# A nanobody against a bacterial TIGR04076 family protein

Target, a TIGR04076 family protein: MHSLETLVEHAVQVEGVRKSDVRSGDWVLVDTRNSLYSIYVLGGGLYSVSGGWFDRKGLAPATLTINGCTWGGRAIKADMVAAPGLCLEFGNDIVTTRIQRIRLIRGRAGGRKPH

Starting nanobody, numbered sequentially along the chain: QVQLVESGGGLVQPGGSLRLSCVASGFPPNDDVMIGTGWFRQAPGKEREGLSRIDDFDGRVTSYSDSVKGRFTISRDNAKNTVYLQMNSLKPEDTAVYYCARGPGRSLGVSDDDYWGQGTQVTVSS

Predicted complex (target, then binder):
């Protein structure tokens, strides 16, 4: 089976992921205190998100935007998908606990567009 | 069973003060997302208005609604699982049913995933 589990073997741990650093077909794996969020980049500012809270609510996969990263207050780094030591805020205003680790998987098939 | 119970409402004269309490029970431990408790109010014929929200994690507080900024203060007592709304300098336009809501997210908007209390009436009148 060619699943996300198989692709994780090719994941690279990174020190942060900016929205400008990803493209359609990429995966961003975000480990929080007790959860893994799997974020598939759809392009156009949209992401398909599974794991954590979305799994527990039966909403996965959820298509939404990402607002950015925050320390838990009003300030937000709107250019980030994920940054270590911060919290991830999704477009539906759900905020994760503190990010522990970030891994990036570059898409090969998903990065090839017609034209 | 998850419950939120508001108390502390009542009748008060303009310029007076009240402190509302929101006691939470039965919520599972927060281990996945940031959870907060917010105060909201709804006057007859008006839309529900979010006032402020305080999170479980660091006790950080959102901005206050412009209508109450400087007069209302949200706070919490972790040992009692209670969130408070201190309301000072009350005006007749503060008359409403006040609700607490607890759940994920940081916005002052209403979320389908929030749990809500039954509400407590606050009436500001001579």
């Amino acid at each position: 089976m060619h699943s996300l589990e198989t692709l994780v073997e090719h994941a690279v741990q990174v020190e942060g992921v900016r929205k400008s650093d990803v493209r359609s077909g990429d995966w961003v794996l975000v480990d929080t205190r007790n959860s893994l969020y799997s974020i598939y980049v759809l392009g156009g500012g949209l992401y398909s998100v599974s794991g954590g809270w979305f799994d527990r609510k039966g909403l996965a996969p959820a298509t939404l935007t990402i607002n950015g990263c925050t320390w838990g207050g009003r300030a937000i780094k709107a250019d980030m998908v994920a940054a270590p030591g911060l919290c991830l805020e999704f477009g539906n205003d759900i905020v994760t606990t503190r990010i522990q680790r970030i891994r990036l998987i570059r898409g090969r098939a998903g990065g090839r567009k017609p034209h | 069973q998850v419950q939120l119970v508001e108390s502390g409402g009542g009748l008060v004269q303009p310029g007076g003060s009240l402190r509302l309490s929101c006691v939470a029970s039965g919520f599972p431990p927060n281990d996945d997302v940031m959870i907060g408790t917010g105060w909201f109010r709804q006057a007859p014929g008006k839309e529900r208005e979010g006032l402020s929200r305080i999170d479980d994690f660091d006790g950080r507080v959102t901005s206050y609604s412009d209508s109450v900024k400087g007069r209302f203060t949200i706070s919490r007592d972790n040992a009692k699982n209670t969130v408070y709304l201190q309301m000072n300098s009350l005006k007749p336009e503060d008359t409403a049913v006040y609700y607490c809501a607890r759940g994920p997210g940081r916005s002052l908007g209403v979320s389908d995933d929030d749990y809500w209390g039954q509400g407590t009436q606050v009436t500001v009148s001579s």

All structures and effects on binding described here are computed predictions, not measurements.

## 1. D32Q, R60S, G105N

Binder D32, in CDR1, hydrogen-bonds to target S35 and the W53 and T97 backbones, and forms a salt bridge with R56. Binder R60 (CDR2) rests on target G72, and G105 (CDR3) grazes target D93. Predicted affinity is lower, and the mutant cannot be placed reliably. Glutamine lacks the charge that complements target R56, although any of the edits could be responsible.

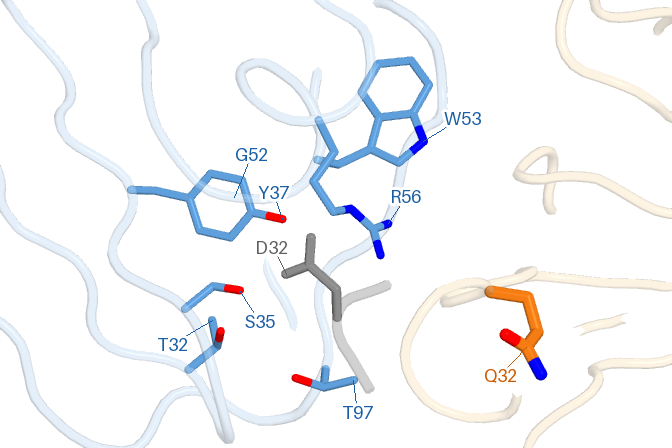
D32Q overlaid on the parent's pose near target S35, W53 and R56, with the old side chain gray, the new one orange and target residues blue. Each close-up shows one of several predicted models, with close polar atoms joined by dashes; a bond that most other predictions lack is treated as absent in the text.

## 2. D32L, M34S

Leucine replaces binder D32 in its polar site, and serine replaces M34, which lies against target G72 and V95 and pairs backbones with V95. The mutant has lower predicted affinity and no dependable pose. Both side chains may be mismatched, since leucine's cannot hydrogen-bond and serine's offers little nonpolar surface.

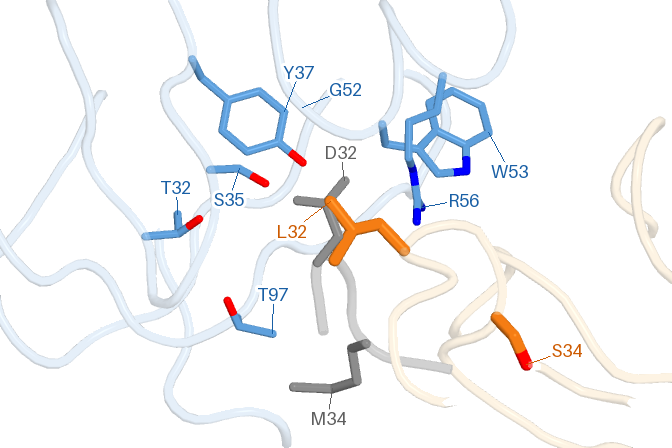
D32L and M34S overlaid on the parent's pose near target S35, W53 and R56.

## 3. D32G, V33A

These edits remove the binder carboxylate facing target R56 and shorten V33, which nestles against target W53, I94 and V95. Predicted affinity falls, and the binding geometry is uncertain. Lost polar bonds, thinner packing and a floppier loop are all plausible causes.

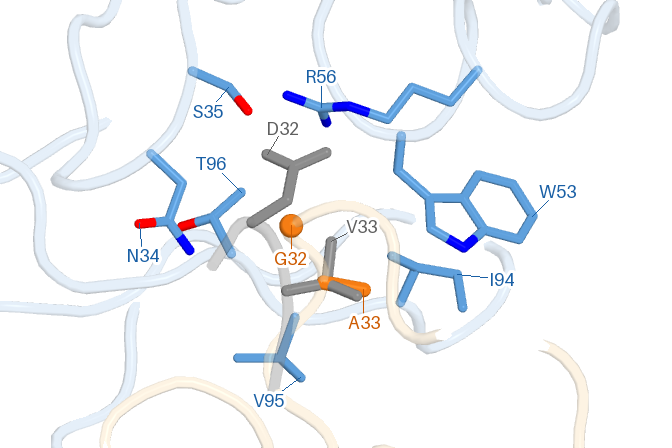
D32G and V33A beside target W53, R56 and I94.

## 4. V33D, R106L

Binder V33 occupies the hydrophobic patch around target W53. Binder R106 pairs with target E89, hydrogen-bonds to the G73 backbone and leans on V95. Predicted affinity is lower, with no well-defined complex. Burying a charge at 33 is probably costly, as may be the loss of one at 106.

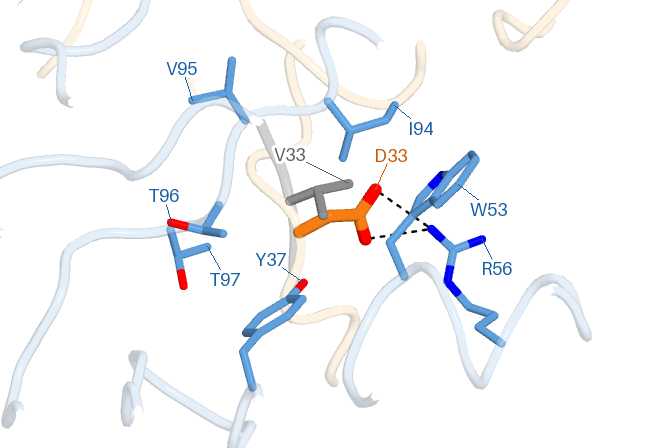
V33D among target W53, I94 and V95.

## 5. P29D, V33I, M34I

Binder P29 has no lasting target contact, while V33 and M34 both meet target V95. Predicted affinity is higher, and this mutant becomes the parent. D29 remains free, and I33 keeps valine's partners. I34 retains the backbone bond to target V95 and now lies against V95 and T96. Isoleucine may help because it combines nonpolar bulk with a preference for an extended backbone, but no edit is tested alone.

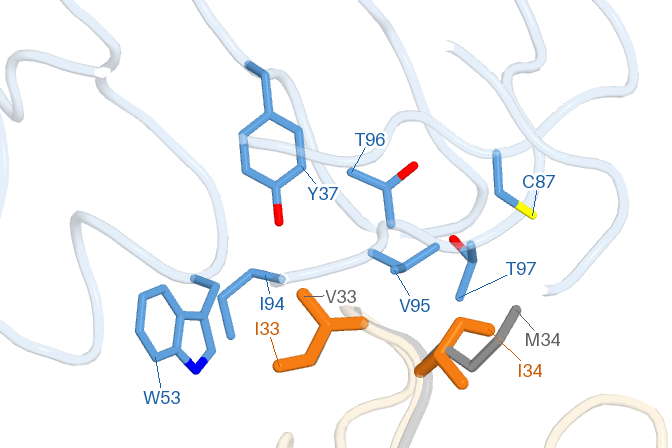
V33I and M34I against target W53, I94, V95 and T96.

## 6. D32W, I33M

In the parent, D32 bonds to target S35, Y37, W53 and R56, and I33 covers the hydrophobic patch. The result is much lower predicted affinity and no credible pose. Tryptophan is probably too bulky for the aspartate's site, and flexible methionine may fit less snugly than isoleucine.

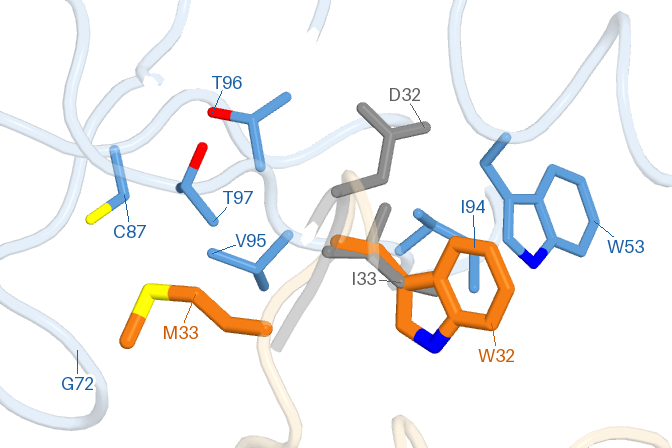
D32W and I33M near target W53, I94 and V95.

## 7. I35F, R60L

Binder I35 makes no persistent contact, and R60 rests on target G72. Predicted affinity rises, so both edits are kept. F35 also stays off the target, whereas L60 spreads over target G72 and G73. Glycines leave their backbone exposed, which may suit a nonpolar neighbor, though an indirect effect of F35 is also possible.

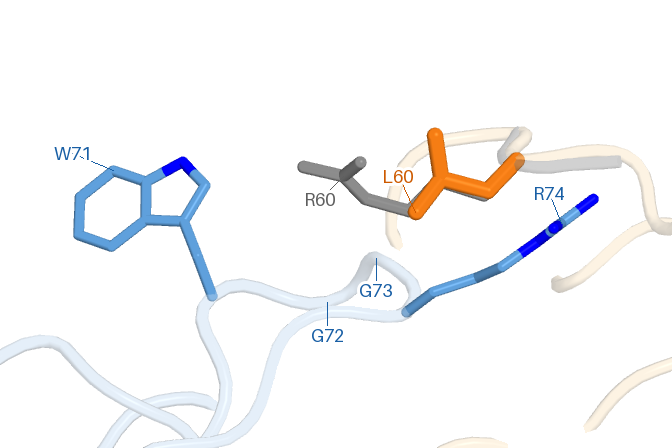
R60L beside target W71, G72, G73 and R74.

## 8. D55S, F57D, D58K

In the parent's CDR2, D55 brushes target G72, F57 lies against target C87 and R98, and D58 forms a salt bridge with that arginine. Predicted affinity is lower for the mutant. S55 and D57 hold no contact, and K58 only skims target R98. Lost aromatic packing and a reversed charge beside the arginine could each contribute.

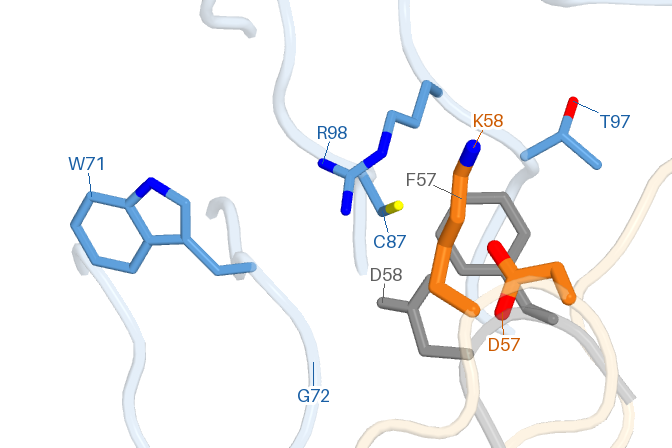
F57D and D58K near target C87 and R98.

## 9. D31G, F57D, D58P

Binder D31 pairs with target R56, while F57 and D58 both engage target R98. Together the edits give lower predicted affinity. G31 makes only glancing contact with target R33, N34 and T97, and D57 and P58 are disengaged. The likely cost is the combined loss of salt bridges and ring packing.

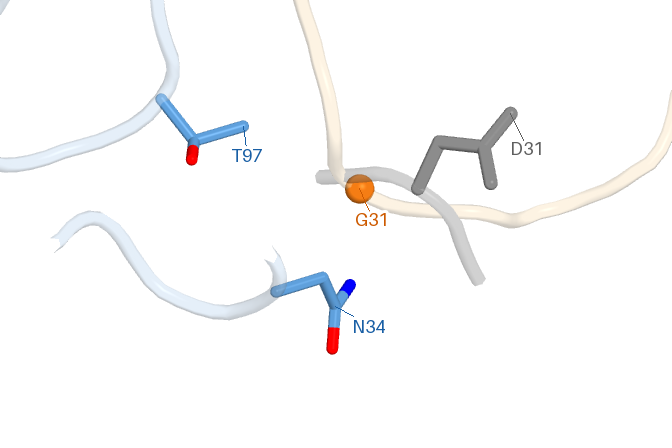
D31G near target N34 and T97, with the parent overlaid on the mutant's pose.

## 10. D31W, D32Y, R106S

Binder D31 and R106 form salt bridges with target R56 and E89, respectively, and D32 hydrogen-bonds to target T32, N34, S35 and T97. Predicted affinity drops sharply, and no reliable pose emerges. Large rings may crowd the polar site, while serine is probably too short to replace arginine.

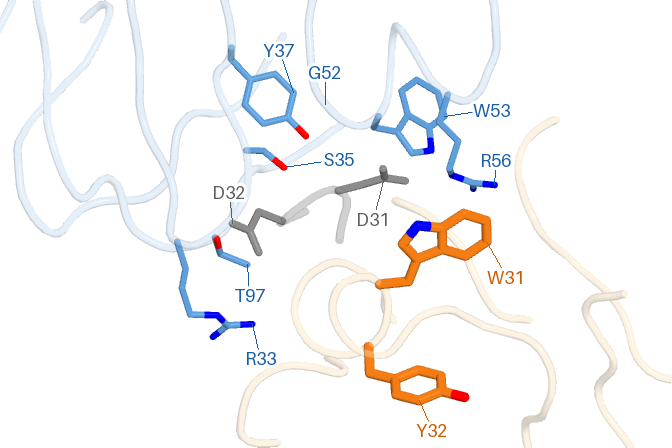
D31W and D32Y overlaid on the parent's pose near target S35, W53 and R56.

## 11. D31T, I33L

Binder D31 pairs with target R56, and I33 touches target W53, I94 and V95. This mutant's predicted affinity is lower. T31 bonds through its backbone to target N34, and L33 no longer reaches target V95. New contacts from binder D32 to target Y37 and from binder V61 to target G73 apparently fail to offset the missing charge and altered branching.

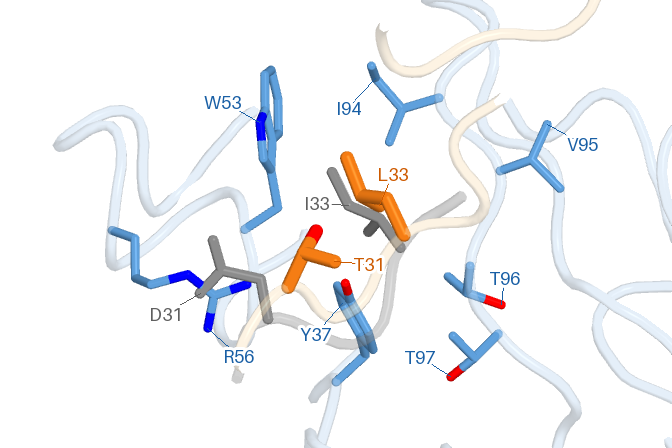
I33L and D31T with target W53, R56, I94 and V95.

## 12. I34L, R106Y

Binder I34 sits against target C87 and V95, while R106 reaches target G73, E89 and V95. Predicted affinity is far lower, and the complex is too uncertain to assign contacts. Tyrosine cannot form the salt bridge with target E89, and leucine may support the backbone pairing less well than isoleucine.

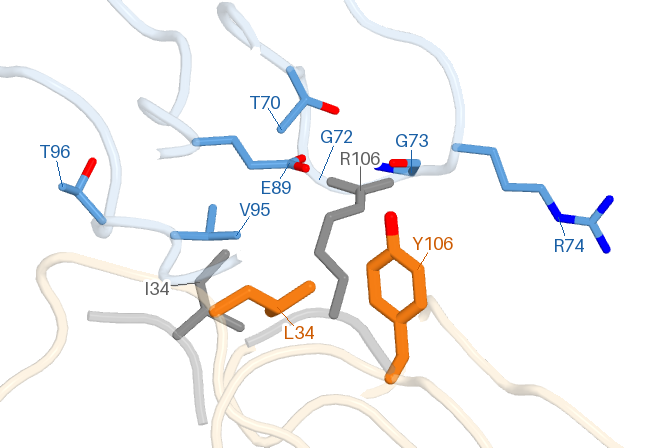
R106Y and I34L overlaid on the parent's pose near target G73, E89 and V95.

## 13. G103L, G105R, R106N

In CDR3, G103 has no stable contact, G105 grazes target D93 and I94, and R106 pairs with target E89. With higher predicted affinity, the mutant takes over as parent. L103 stays free, while R105 lies on target D93 and bonds to the N92 backbone. N106 hydrogen-bonds to target E89, pairs backbones with D93 and still touches V95. This network seems to outweigh losing both the salt bridge and binder P104's contact with target I94.

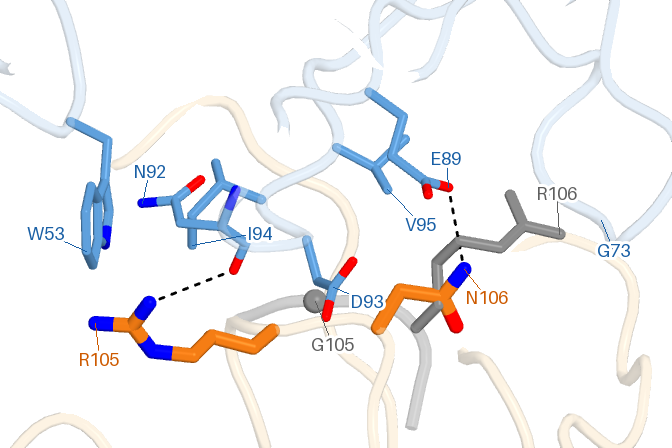
G105R and R106N with target E89, N92, D93 and V95.

## 14. I34V, T62Y

Binder I34 contacts target C87 and V95, and the backbone of T62 bonds to target R74. Predicted affinity comes out lower. V34 holds target V95 but misses C87, and Y62 rests on target R74 without the hydrogen bond. Either loss could matter, although hydrogen bonds also rearrange elsewhere.

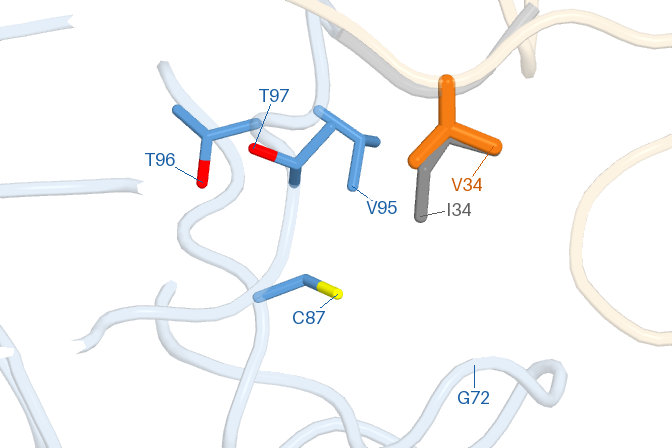
I34V near target C87 and V95.

## 15. V61A, R105S, N106S

Binder V61 lightly touches target R74, while R105 and N106 together engage target E89, N92, D93 and V95. Predicted affinity is much lower. A61 settles against target G73 and R74, but the serines keep only target D93, and binder D32 changes partners. Serine is probably too short to sustain the CDR3 network.

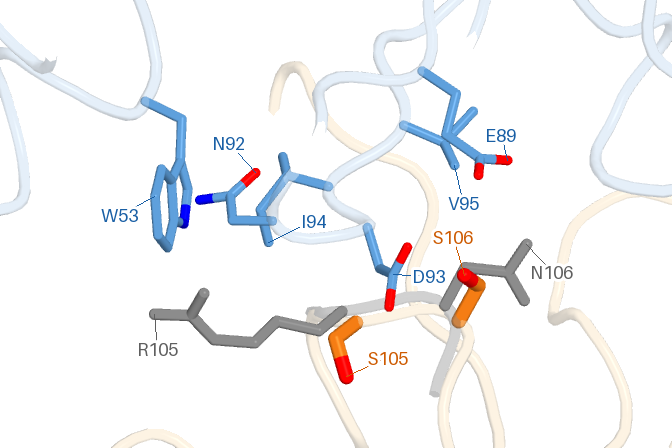
R105S and N106S near target E89, N92 and D93.

## 16. F57D, L60G

Binder F57 lies against target G72 and R98, and L60 covers target G73. A large fall in predicted affinity follows. D57 gains a salt bridge with target R98, but G60 loses contact and binder R105 leaves target N92 and D93. The new charge pair apparently cannot make up for the lost packing and the CDR3 rearrangement.

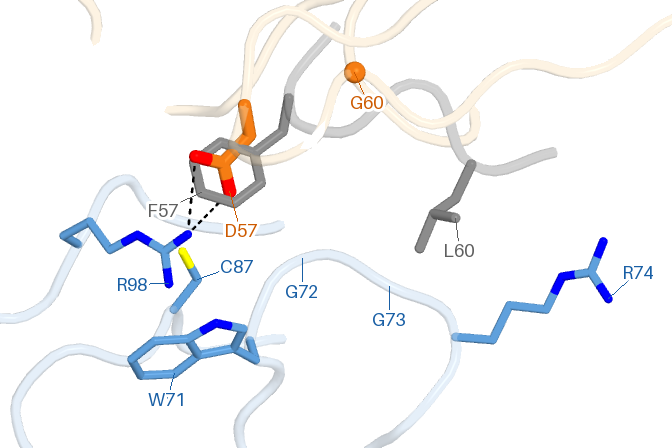
F57D and L60G beside target G72, G73 and R98.

## 17. D58S, D113V

Binder D58 now only brushes target W71, while D113, in CDR3, touches target W53 and forms a salt bridge with K57. Predicted affinity is much higher, and both edits are retained. S58 skims target G72, and V113 has no lasting contact. The pose shifts, with binder D32 leaving target T32 and N34 for Y37 and W53, and binder D31 gaining a backbone bond to target N34. The edited residues' own contacts do not explain the gain, which may come from this repositioning.

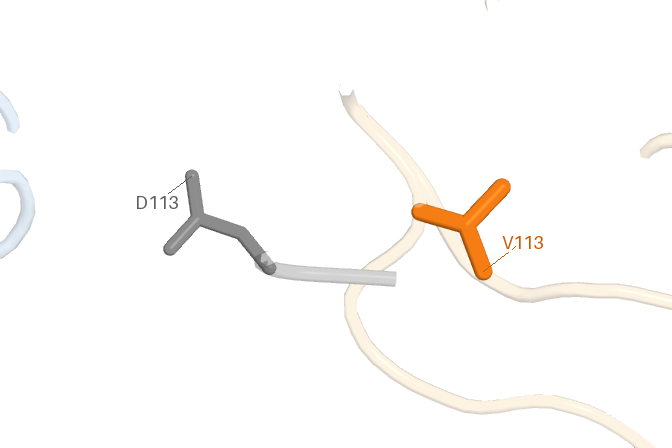
D113V, with the parent overlaid on the mutant's pose and no target residue near enough to draw.

## What this target wants from a binder

Mutant 17 is the best design overall, with far higher predicted affinity than the start and a confidently modelled interface. It carries P29D, V33I, M34I, I35F, D58S, R60L, G103L, G105R, R106N and D113V.

Final sequence: QVQLVESGGGLVQPGGSLRLSCVASGFPDNDDIIFGTGWFRQAPGKEREGLSRIDDFSGLVTSYSDSVKGRFTISRDNAKNTVYLQMNSLKPEDTAVYYCARLPRNSLGVSDVDYWGQGTQVTVSS

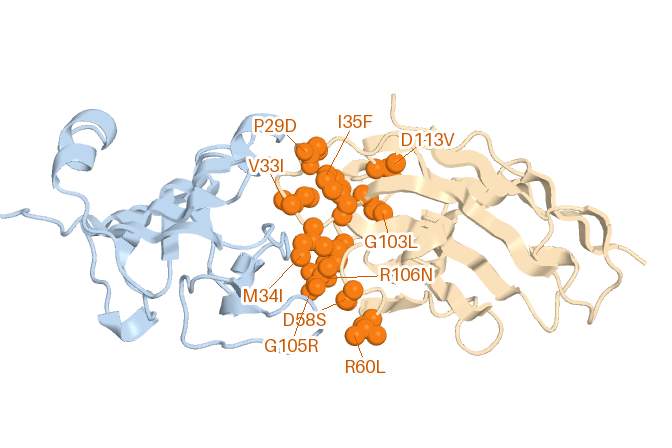
The final complex, with the target pale blue, the binder pale orange and side chains that differ from the start as orange spheres.

Because the edits come in groups, preferences at single positions are inferences. In CDR1, the predictions favor aspartate at 32, facing target R56 and the W53 backbone. They favor isoleucine at 33, on target W53, I94 and V95, and at 34, where it reaches target C87 and pairs backbones with V95. Acidic residues also complement nearby charges in the final model: binder D29 meets target R33, and binder D114 meets target R56 and K57.

In CDR2, the predictions favor an aromatic ring at 57, against target G72 and R98, and leucine at 60, with the backbone of T62 bonded to target R74. In CDR3, they favor arginine at 105 with asparagine at 106. In the final pose, R105 takes over the salt bridge to target E89 while N106 holds target D93.

The predictions argue against replacing D32, putting aspartate at 33 or 57, trimming the nonpolar side chains, or leaving target E89 without a partner. Salt bridges alone are a poor guide, since predicted affinity can fall when one is gained and rise when one is lost.